Fitting a nanobody to a helical face of Cmr5

The surface covered by this nanobody was a mostly helical patch where aromatic and aliphatic side chains lay among charged ones. It belonged to Cmr5, a CRISPR type III-B/RAMP module-associated protein from Desulfitobacterium dehalogenans, and it brought together residues from near both ends of the chain.

The target sequence: MSVKSFYLERAKYAYDEIVEFKKKHSNNQSKSQSKLKSYSKSIPSYIKMNGLLATVAFLNNKRNGNDSVDKEAYKGLYDITVKWLKQAGFLKIENNDLLDSLVKSSPSKYKNVEREVLSLFTWIRRFAEGELEGED

The starting nanobody: QVQLQESGGGLVQAGGSLRLSCAVSGITVSKAVFYWYRQAPGKQRELVAIIWTDGLALYADSAKGRFTISRDNTKNTVYLQMDNLKPEDTAVYYCNAFLGTVDYWGQGTQVTVSS

Modelled complex:
């Protein structure tokens, strides 16, 4: 897939993924919607304060945690990010291991990916706010 | 049953304007995300404009500043206003709606821009 303008595609992708998450967690799992909504607000600030690598390490740890509601929300955010970076051609990611791919990246690629993840989460936050159930 | 019917296409001189309409039945336009796509002969279909339920609109670089997507909830219709048309805008234009996880497509309307 060739690299083109991501402006519309990024926004469309984010919306589609949020709606898919909503559908997947619509029955007695609406708490995961609320958690994803809340966590999506925090991710951009976490990246800006701690860097992309630290943020991905945090997400990776939490998506494998013991709390099923939190786990599903963090897994959702992690998987949405990985899928976008792969399909848009920003990063080769094997075995769903974003940490490994980032560690192996050149400084310029890492910064490019960080900028892209921040751009993606601008849309994720907006659409999570508008579509997902739960607290403001 | 959901139906999308495009109209307003035709032949126009470069620099001219057209307004495409997408008449919608079976769903309420305020509840769905709407897209305009276009496909020129021998080319891949490309996304031209999006309008979300809250009214936010985004455009492809090739359309920005010249095209405007809008909706009229009273008429249950979505529009694409196309100004300063160029020969490279020649294509079949498709209306697409996304509601829930389901896509609905119109049949398309031809736009031909002559030099």
């Amino acid at each position: 897939m060739s690299v083109k303008s991501f402006y519309l595609e990024r926004a469309k992708y984010a919306y589609d993924e949020i709606v898919e998450f909503k559908k997947k967690h619509s029955n007695n799992q609406s708490k995961s919607q609320s958690k994803l909504k809340s966590y999506s607000k925090s991710i951009p600030s976490y990246i800006k304060m701690n860097g992309l690598l630290a943020t991905v390490a945090f997400l990776n740890n939490k998506r494998n945690g013991n709390d099923s509601v939190d786990k599903e929300a963090y897994k959702g955010l992690y998987d949405i990010t990985v899928k976008w970076l792969k399909q848009a051609g920003f990063l080769k990611i094997e075995n769903n291991d974003l940490l490994d791919s980032l560690v192996k990246s050149s400084p310029s690629k890492y910064k490019n990916v960080e900028r892209e993840v921040l751009s993606l989460f601008t849309w994720i936050r907006r659409f999570a706010e508008g579509e997902l159930e739960g607290e403001d | 049953q959901v139906q999308l019917q495009e109209s307003g296409g035709g032949l126009v001189q470069a620099g001219g304007s057209l307004r495409l309409s997408c008449a919608v039945s079976g769903i309420t336009v305020s509840k769905a995300v709407f897209y305009w796509y276009r496909q020129a002969p021998g080319k891949q279909r490309e996304l031209v404009a999006i309008i979300w339920t809250d009214g936010l609109a985004l455009y492809a670089d090739s359309a920005k500043g010249r095209f405007t997507i809008s909706r009229d909830n009273t008429k249950n219709t979505v529009y694409l206003q196309m100004d300063n048309l160029k020969p490279e805008d020649t294509a079949v234009y498709y209306c697409n709606a996304f509601l829930g996880t389901v896509d609905y497509w119109g049949q398309g309307t031809q736009v031909t821009v002559s030099s």

Residues are numbered sequentially along each chain, not by an antibody scheme. All structures and outcomes were computed rather than measured, with each effect judged by comparing predicted interfaces.

At the start, the nanobody's CDR1 placed Val33 against the target's Tyr15 and Tyr35 against its Lys12. Framework residue Leu47 and CDR2 residue Ile50 both met the target's Leu8 and Lys12. Further along CDR2, Trp52, Asp54, Leu56 and Leu58 covered an area that included the target's Trp123, Arg126 and Phe127, while Phe98 and Thr101 of CDR3 sat by its Val19. Each trial was built on, and compared with, the best design so far, called the parent.

Trial 1 combined D54G and L56Q in CDR2, and the variant was predicted to bind far worse. In the parent, Asp54 formed a salt bridge with the target's Arg126, and Leu56 rested on that arginine and Trp123. The variant could not be placed reliably on the target. Losing the charge or making a greasy contact polar could each have been responsible.

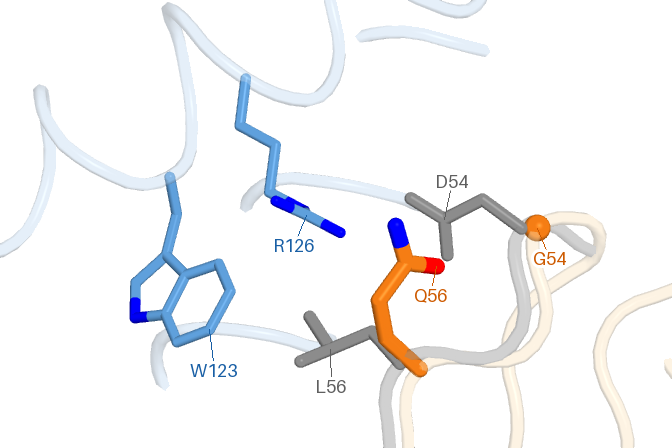
D54G and L56Q overlaid on the parent's pose near target Trp123 and Arg126, with old side chains in gray, new ones in orange and target residues in blue. Here and below, any dashes link polar atoms that lie close in one sampled model; some don't hold up in repeat predictions, and the text doesn't count them.

Trial 2 made F98V and G100K in CDR3, giving what was expected to be a much weaker binder. Phe98 had lain against the target's Tyr15 and Val19, whereas Gly100 had no consistent partner. No dependable binding mode emerged. Valine may have been too short, or the loop may have needed glycine's flexibility.

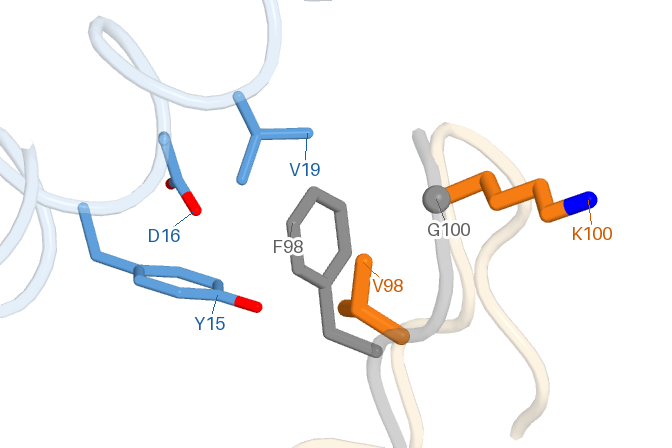
F98V and G100K, with target Tyr15, Asp16 and Val19.

In trial 3, F98L alone was predicted to be harmless, with no clear gain, so the parent stayed. Leucine kept the contact with the target's Tyr15 and gave up the one with Val19. This suggested that position 98 could do without an aromatic ring as long as a hydrophobic side chain still reached the tyrosine.

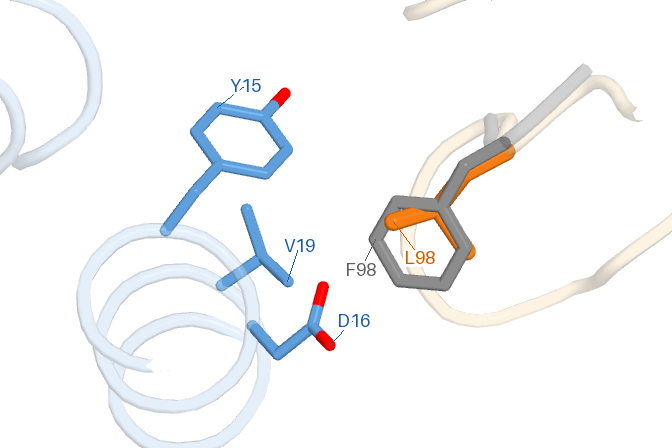
F98L beside target Tyr15, Asp16 and Val19.

Trial 4 brought together Y35N in CDR1 with I50G and L58V in CDR2, a set predicted to be very harmful. The original side chains had between them covered the target's Tyr7, Leu8, Lys12 and Trp123, and the variant's position was left uncertain. Shrinking all three probably removed too much packing surface, though no single substitution could be blamed.

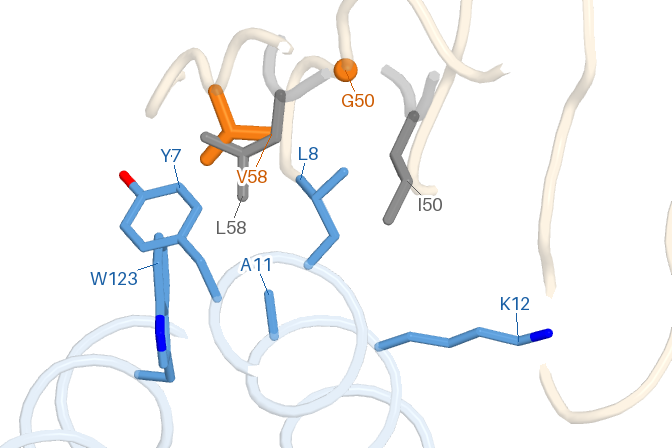
I50G and L58V among target Tyr7, Leu8, Ala11, Lys12 and Trp123.

Trial 5 tested L56V by itself, and predicted binding fell sharply. Leucine had leaned on the target's Trp123 and Arg126; with valine, no convincing complex formed in the model. Valine is also hydrophobic, but it is shorter and branches next to the backbone, so it may have lacked the reach in this parent.

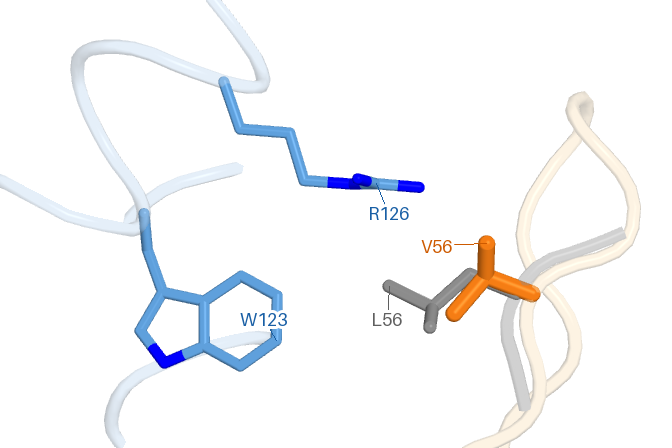
L56V superimposed on the parent's pose, with target Trp123 and Arg126.

With Y35L in trial 6, the nanobody was expected to be a far weaker binder. Tyr35 had packed against the target's Lys12, and the leucine variant had no trustworthy placement. A tyrosine ring offers a broad face to the hydrocarbon stem of a lysine, which leucine perhaps could not match.

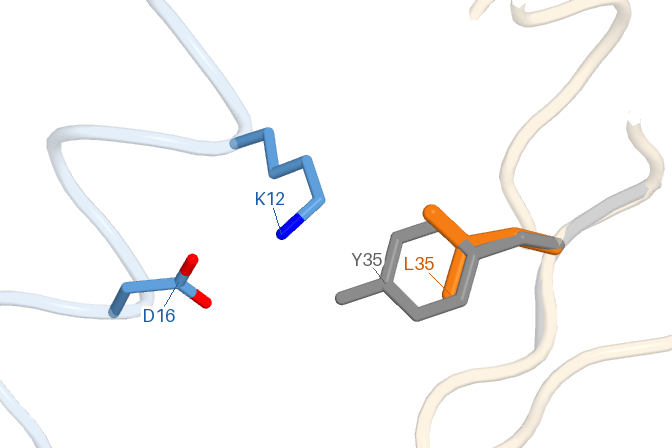
Y35L laid over the parent's pose, near target Lys12 and Asp16.

Trial 7 paired I50A with L56V, and this design was predicted to bind better, becoming the new parent. Where Ile50 had pressed on the target's Leu8 and Lys12, alanine only grazed Leu8. Val56 just brushed the target's Arg126 and no longer met Trp123. These thinner contacts did not explain the gain. Since L56V alone had been so damaging, the comparison pointed to I50A, which may have relieved crowding and let neighboring side chains settle.

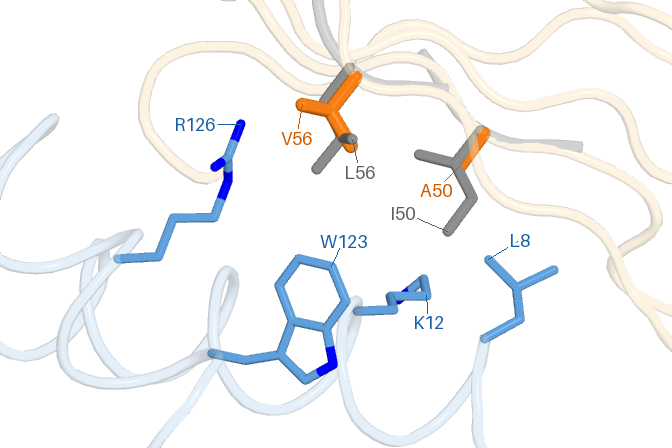
I50A and L56V, with target Leu8, Lys12, Trp123 and Arg126.

Trial 8 introduced V33I in CDR1, a substitution predicted to be severely harmful. Val33 had sat against the target's Tyr15, and adding a single methylene group left the nanobody without a well-defined position. The likeliest reading was that the space beside that ring was already full.

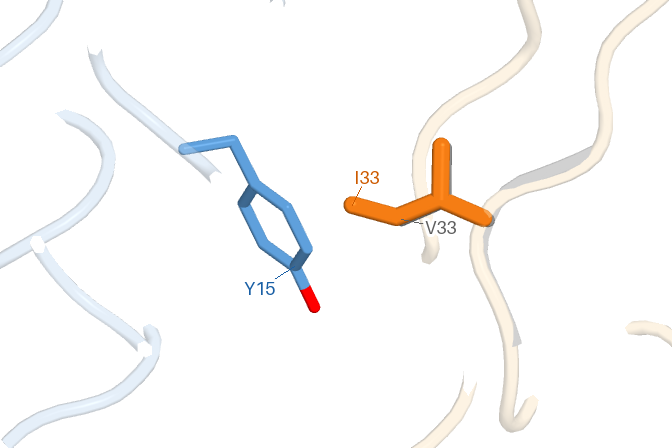
V33I overlaid on the parent's pose beside target Tyr15.

In trial 9, A50M and V56A produced a variant predicted to bind much worse. The parent's light touches, Ala50 on the target's Leu8 and Val56 on its Arg126, gave way to an unreliable complex. Methionine may have brought back crowding at position 50, while alanine would have reached even less far from position 56.

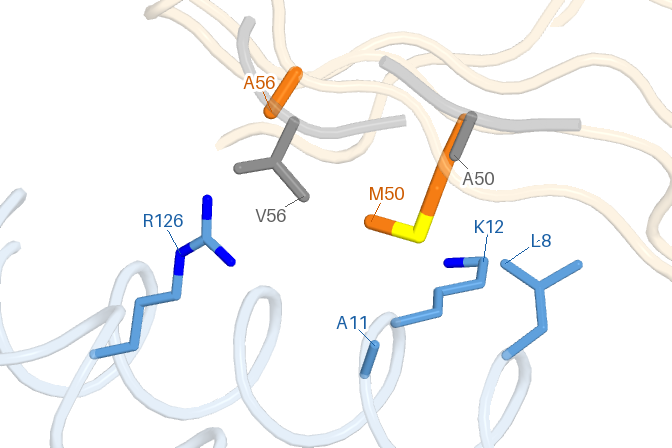
A50M and V56A near target Leu8, Ala11, Lys12 and Arg126.

Trial 10 made the reversion V56L, which was predicted to be helpful and was carried forward. Valine had only skimmed the target's Arg126, but leucine nestled against Trp123, Arg126 and Phe127, consistent with its longer reach. The new parent differed from the start only by I50A, which isolated that substitution as a predicted benefit. Leucine had also now beaten valine at position 56 with either isoleucine or alanine at position 50, so the successful pair in trial 7 had concealed an unfavorable member.

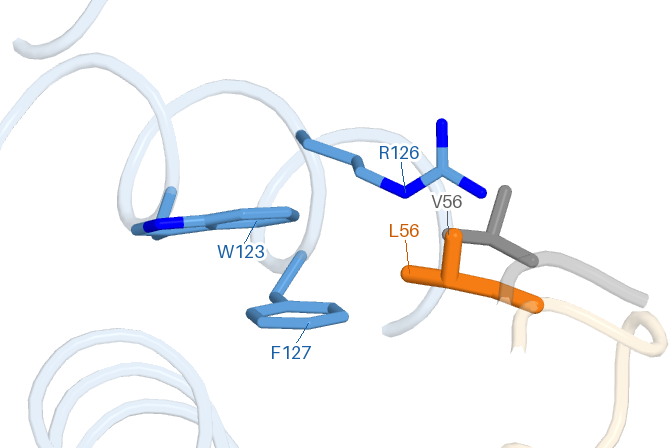
V56L with target Trp123, Arg126 and Phe127.

Trial 11 combined T53K and A57K in CDR2 with F98L in CDR3. The result was expected to be a stronger binder, and all three substitutions passed into the parent. Thr53 had made no lasting contact, whereas Lys53 formed a salt bridge with the target's Glu131. Position 57 had no steady partner before or after. Phe98 had touched the target's Tyr15, Asp16 and Val19 in the previous parent, but Leu98 kept only Tyr15, and the nanobody's Thr101 lost its hydrogen bond to the target's Lys23. The new salt bridge was a plausible source of the gain, especially as F98L had earlier been neutral, but T53K was never tested alone.

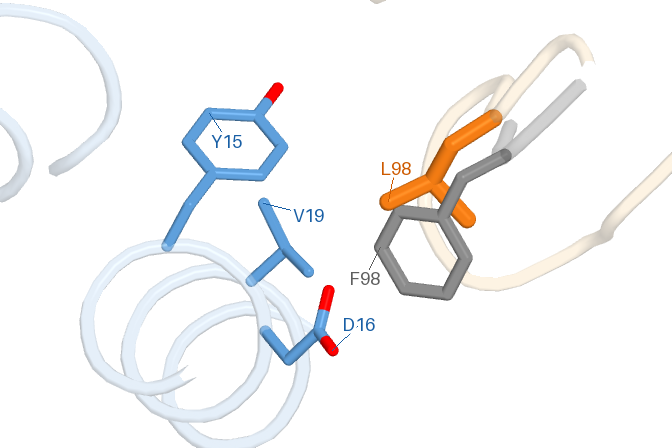
F98L shown with target Tyr15, Asp16 and Val19.

Trial 12, with V33L and K53R, was predicted to bind far worse. The substitutions altered both the contact with the target's Tyr15 and the partner of its Glu131, and no credible arrangement was found. Arginine preserves the positive charge, so suspicion fell more on the extra bulk at position 33, echoing V33I, although the two effects were not separated.

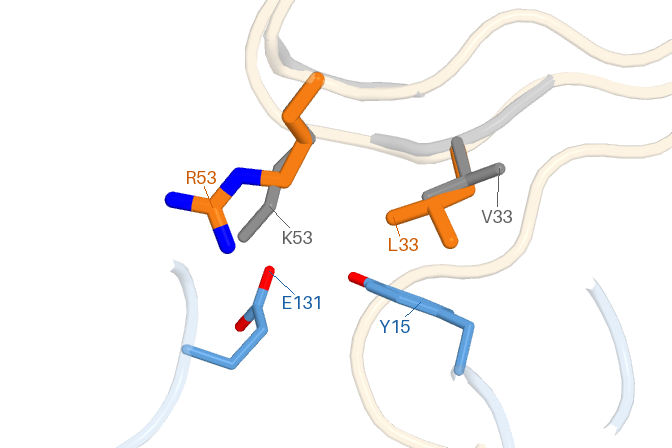
V33L and K53R placed on the parent's pose, with target Tyr15 and Glu131.

Trial 13 made V33L, L56P and Y59K, which together were predicted to be highly harmful. In the parent, Val33 met the target's Tyr15, Leu56 lay on its Trp123, Arg126 and Phe127, and Tyr59 of CDR2 just reached its Leu8. The variant was too uncertainly positioned to read new contacts. Proline could have distorted CDR2 while removing leucine's packing, on top of any crowding at position 33.

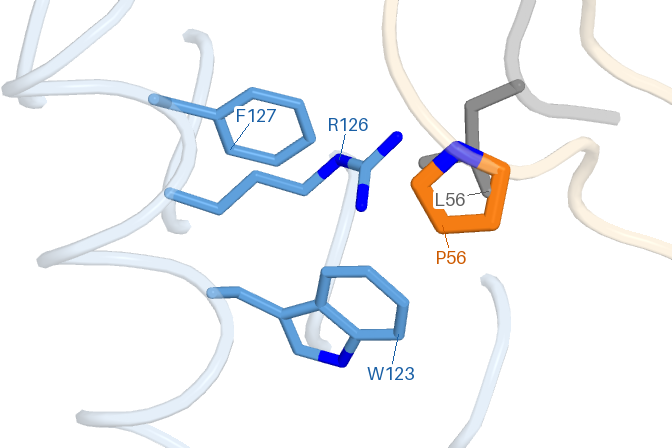
L56P superimposed on the parent's pose by target Trp123, Arg126 and Phe127.

In trial 14, W52Y and Y59L left predicted binding about the same, and neither was kept. Trp52 had contacted the target's Ala11, Tyr15 and Phe127; tyrosine lost Ala11 but held on to the aromatic partners. Leu59 grazed the target's Leu8 much as Tyr59 had. A smaller aromatic ring therefore seemed adequate at position 52, at least in this pairing.

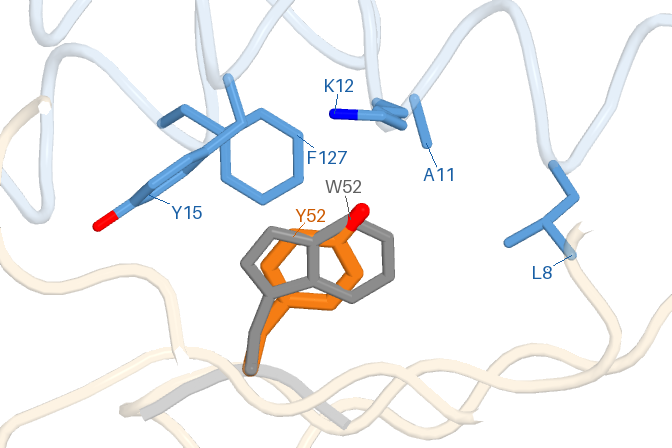
W52Y among target Leu8, Ala11, Lys12, Tyr15 and Phe127.

Trial 15 joined L56I to L98D and yielded what was expected to be a much weaker binder. Ile56 retained the target's Trp123 and Arg126 but lost Phe127. Asp98 traded packing on the target's Tyr15 for a negative charge close to its Asp16. Elsewhere, the nanobody's Thr101 came away from the target's Val19 and Glu20, while Trp52 picked up the target's Leu8. Charge repulsion was a reasonable explanation, though the changed branching at position 56 may have contributed.

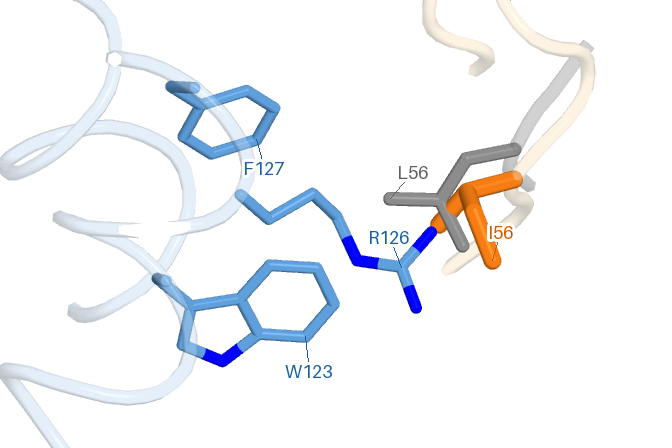
L56I beside target Trp123, Arg126 and Phe127.

Trial 16 introduced V33M and L56E, and the nanobody was predicted to bind far worse. No reliable complex remained to show what replaced valine on the target's Tyr15 or leucine on its Trp123, Arg126 and Phe127. Glutamate might look like a partner for that arginine, but it would be a poor match for the surrounding rings, and methionine again enlarged position 33.

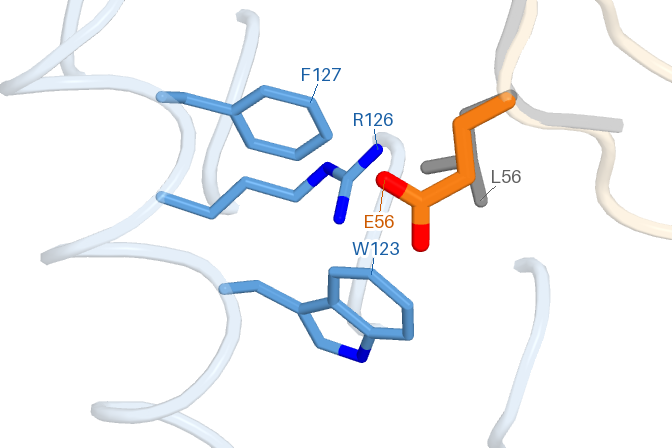
L56E overlaid on the parent's pose, with target Trp123, Arg126 and Phe127.

The best design overall came from trial 11 and carried I50A, T53K, A57K and F98L. It was predicted to bind far better than the starting nanobody, and its interface was modelled with confidence.

Its sequence: QVQLQESGGGLVQAGGSLRLSCAVSGITVSKAVFYWYRQAPGKQRELVAAIWKDGLKLYADSAKGRFTISRDNTKNTVYLQMDNLKPEDTAVYYCNALLGTVDYWGQGTQVTVSS

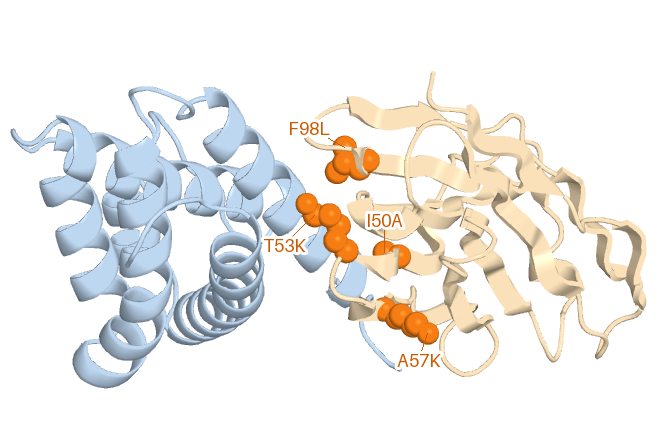
The whole final complex, with the target in pale blue, the nanobody in pale orange and the side chains that differ from the start as orange spheres.

On this face of Cmr5, the predictions favored a closely fitted hydrophobic center with complementary charges beside it. In CDR2, that meant leucine at position 56 against the target's Trp123, Arg126 and Phe127, an aromatic ring at 52 against its Tyr15 and Phe127, and a small alanine at 50. The nanobody's Leu47 and Leu58 covered the target's Leu8, while Asp54 and Lys53 paired with its Arg126 and Glu131, respectively, although none of these was tested on its own. In CDR1, the preference was for valine at 33 against the target's Tyr15 and tyrosine at 35 along its Lys12. In CDR3, either leucine or phenylalanine served at 98, with Thr101 resting on the target's Val19, Glu20 and Lys23.

The clearest things to avoid, according to single substitutions, were enlarging the nanobody's Val33, shortening Leu56 and replacing the ring of Tyr35 with leucine. Combined substitutions also argued, less directly, against a polar residue or proline at 56 and against a negative charge at 98, next to the target's Asp16.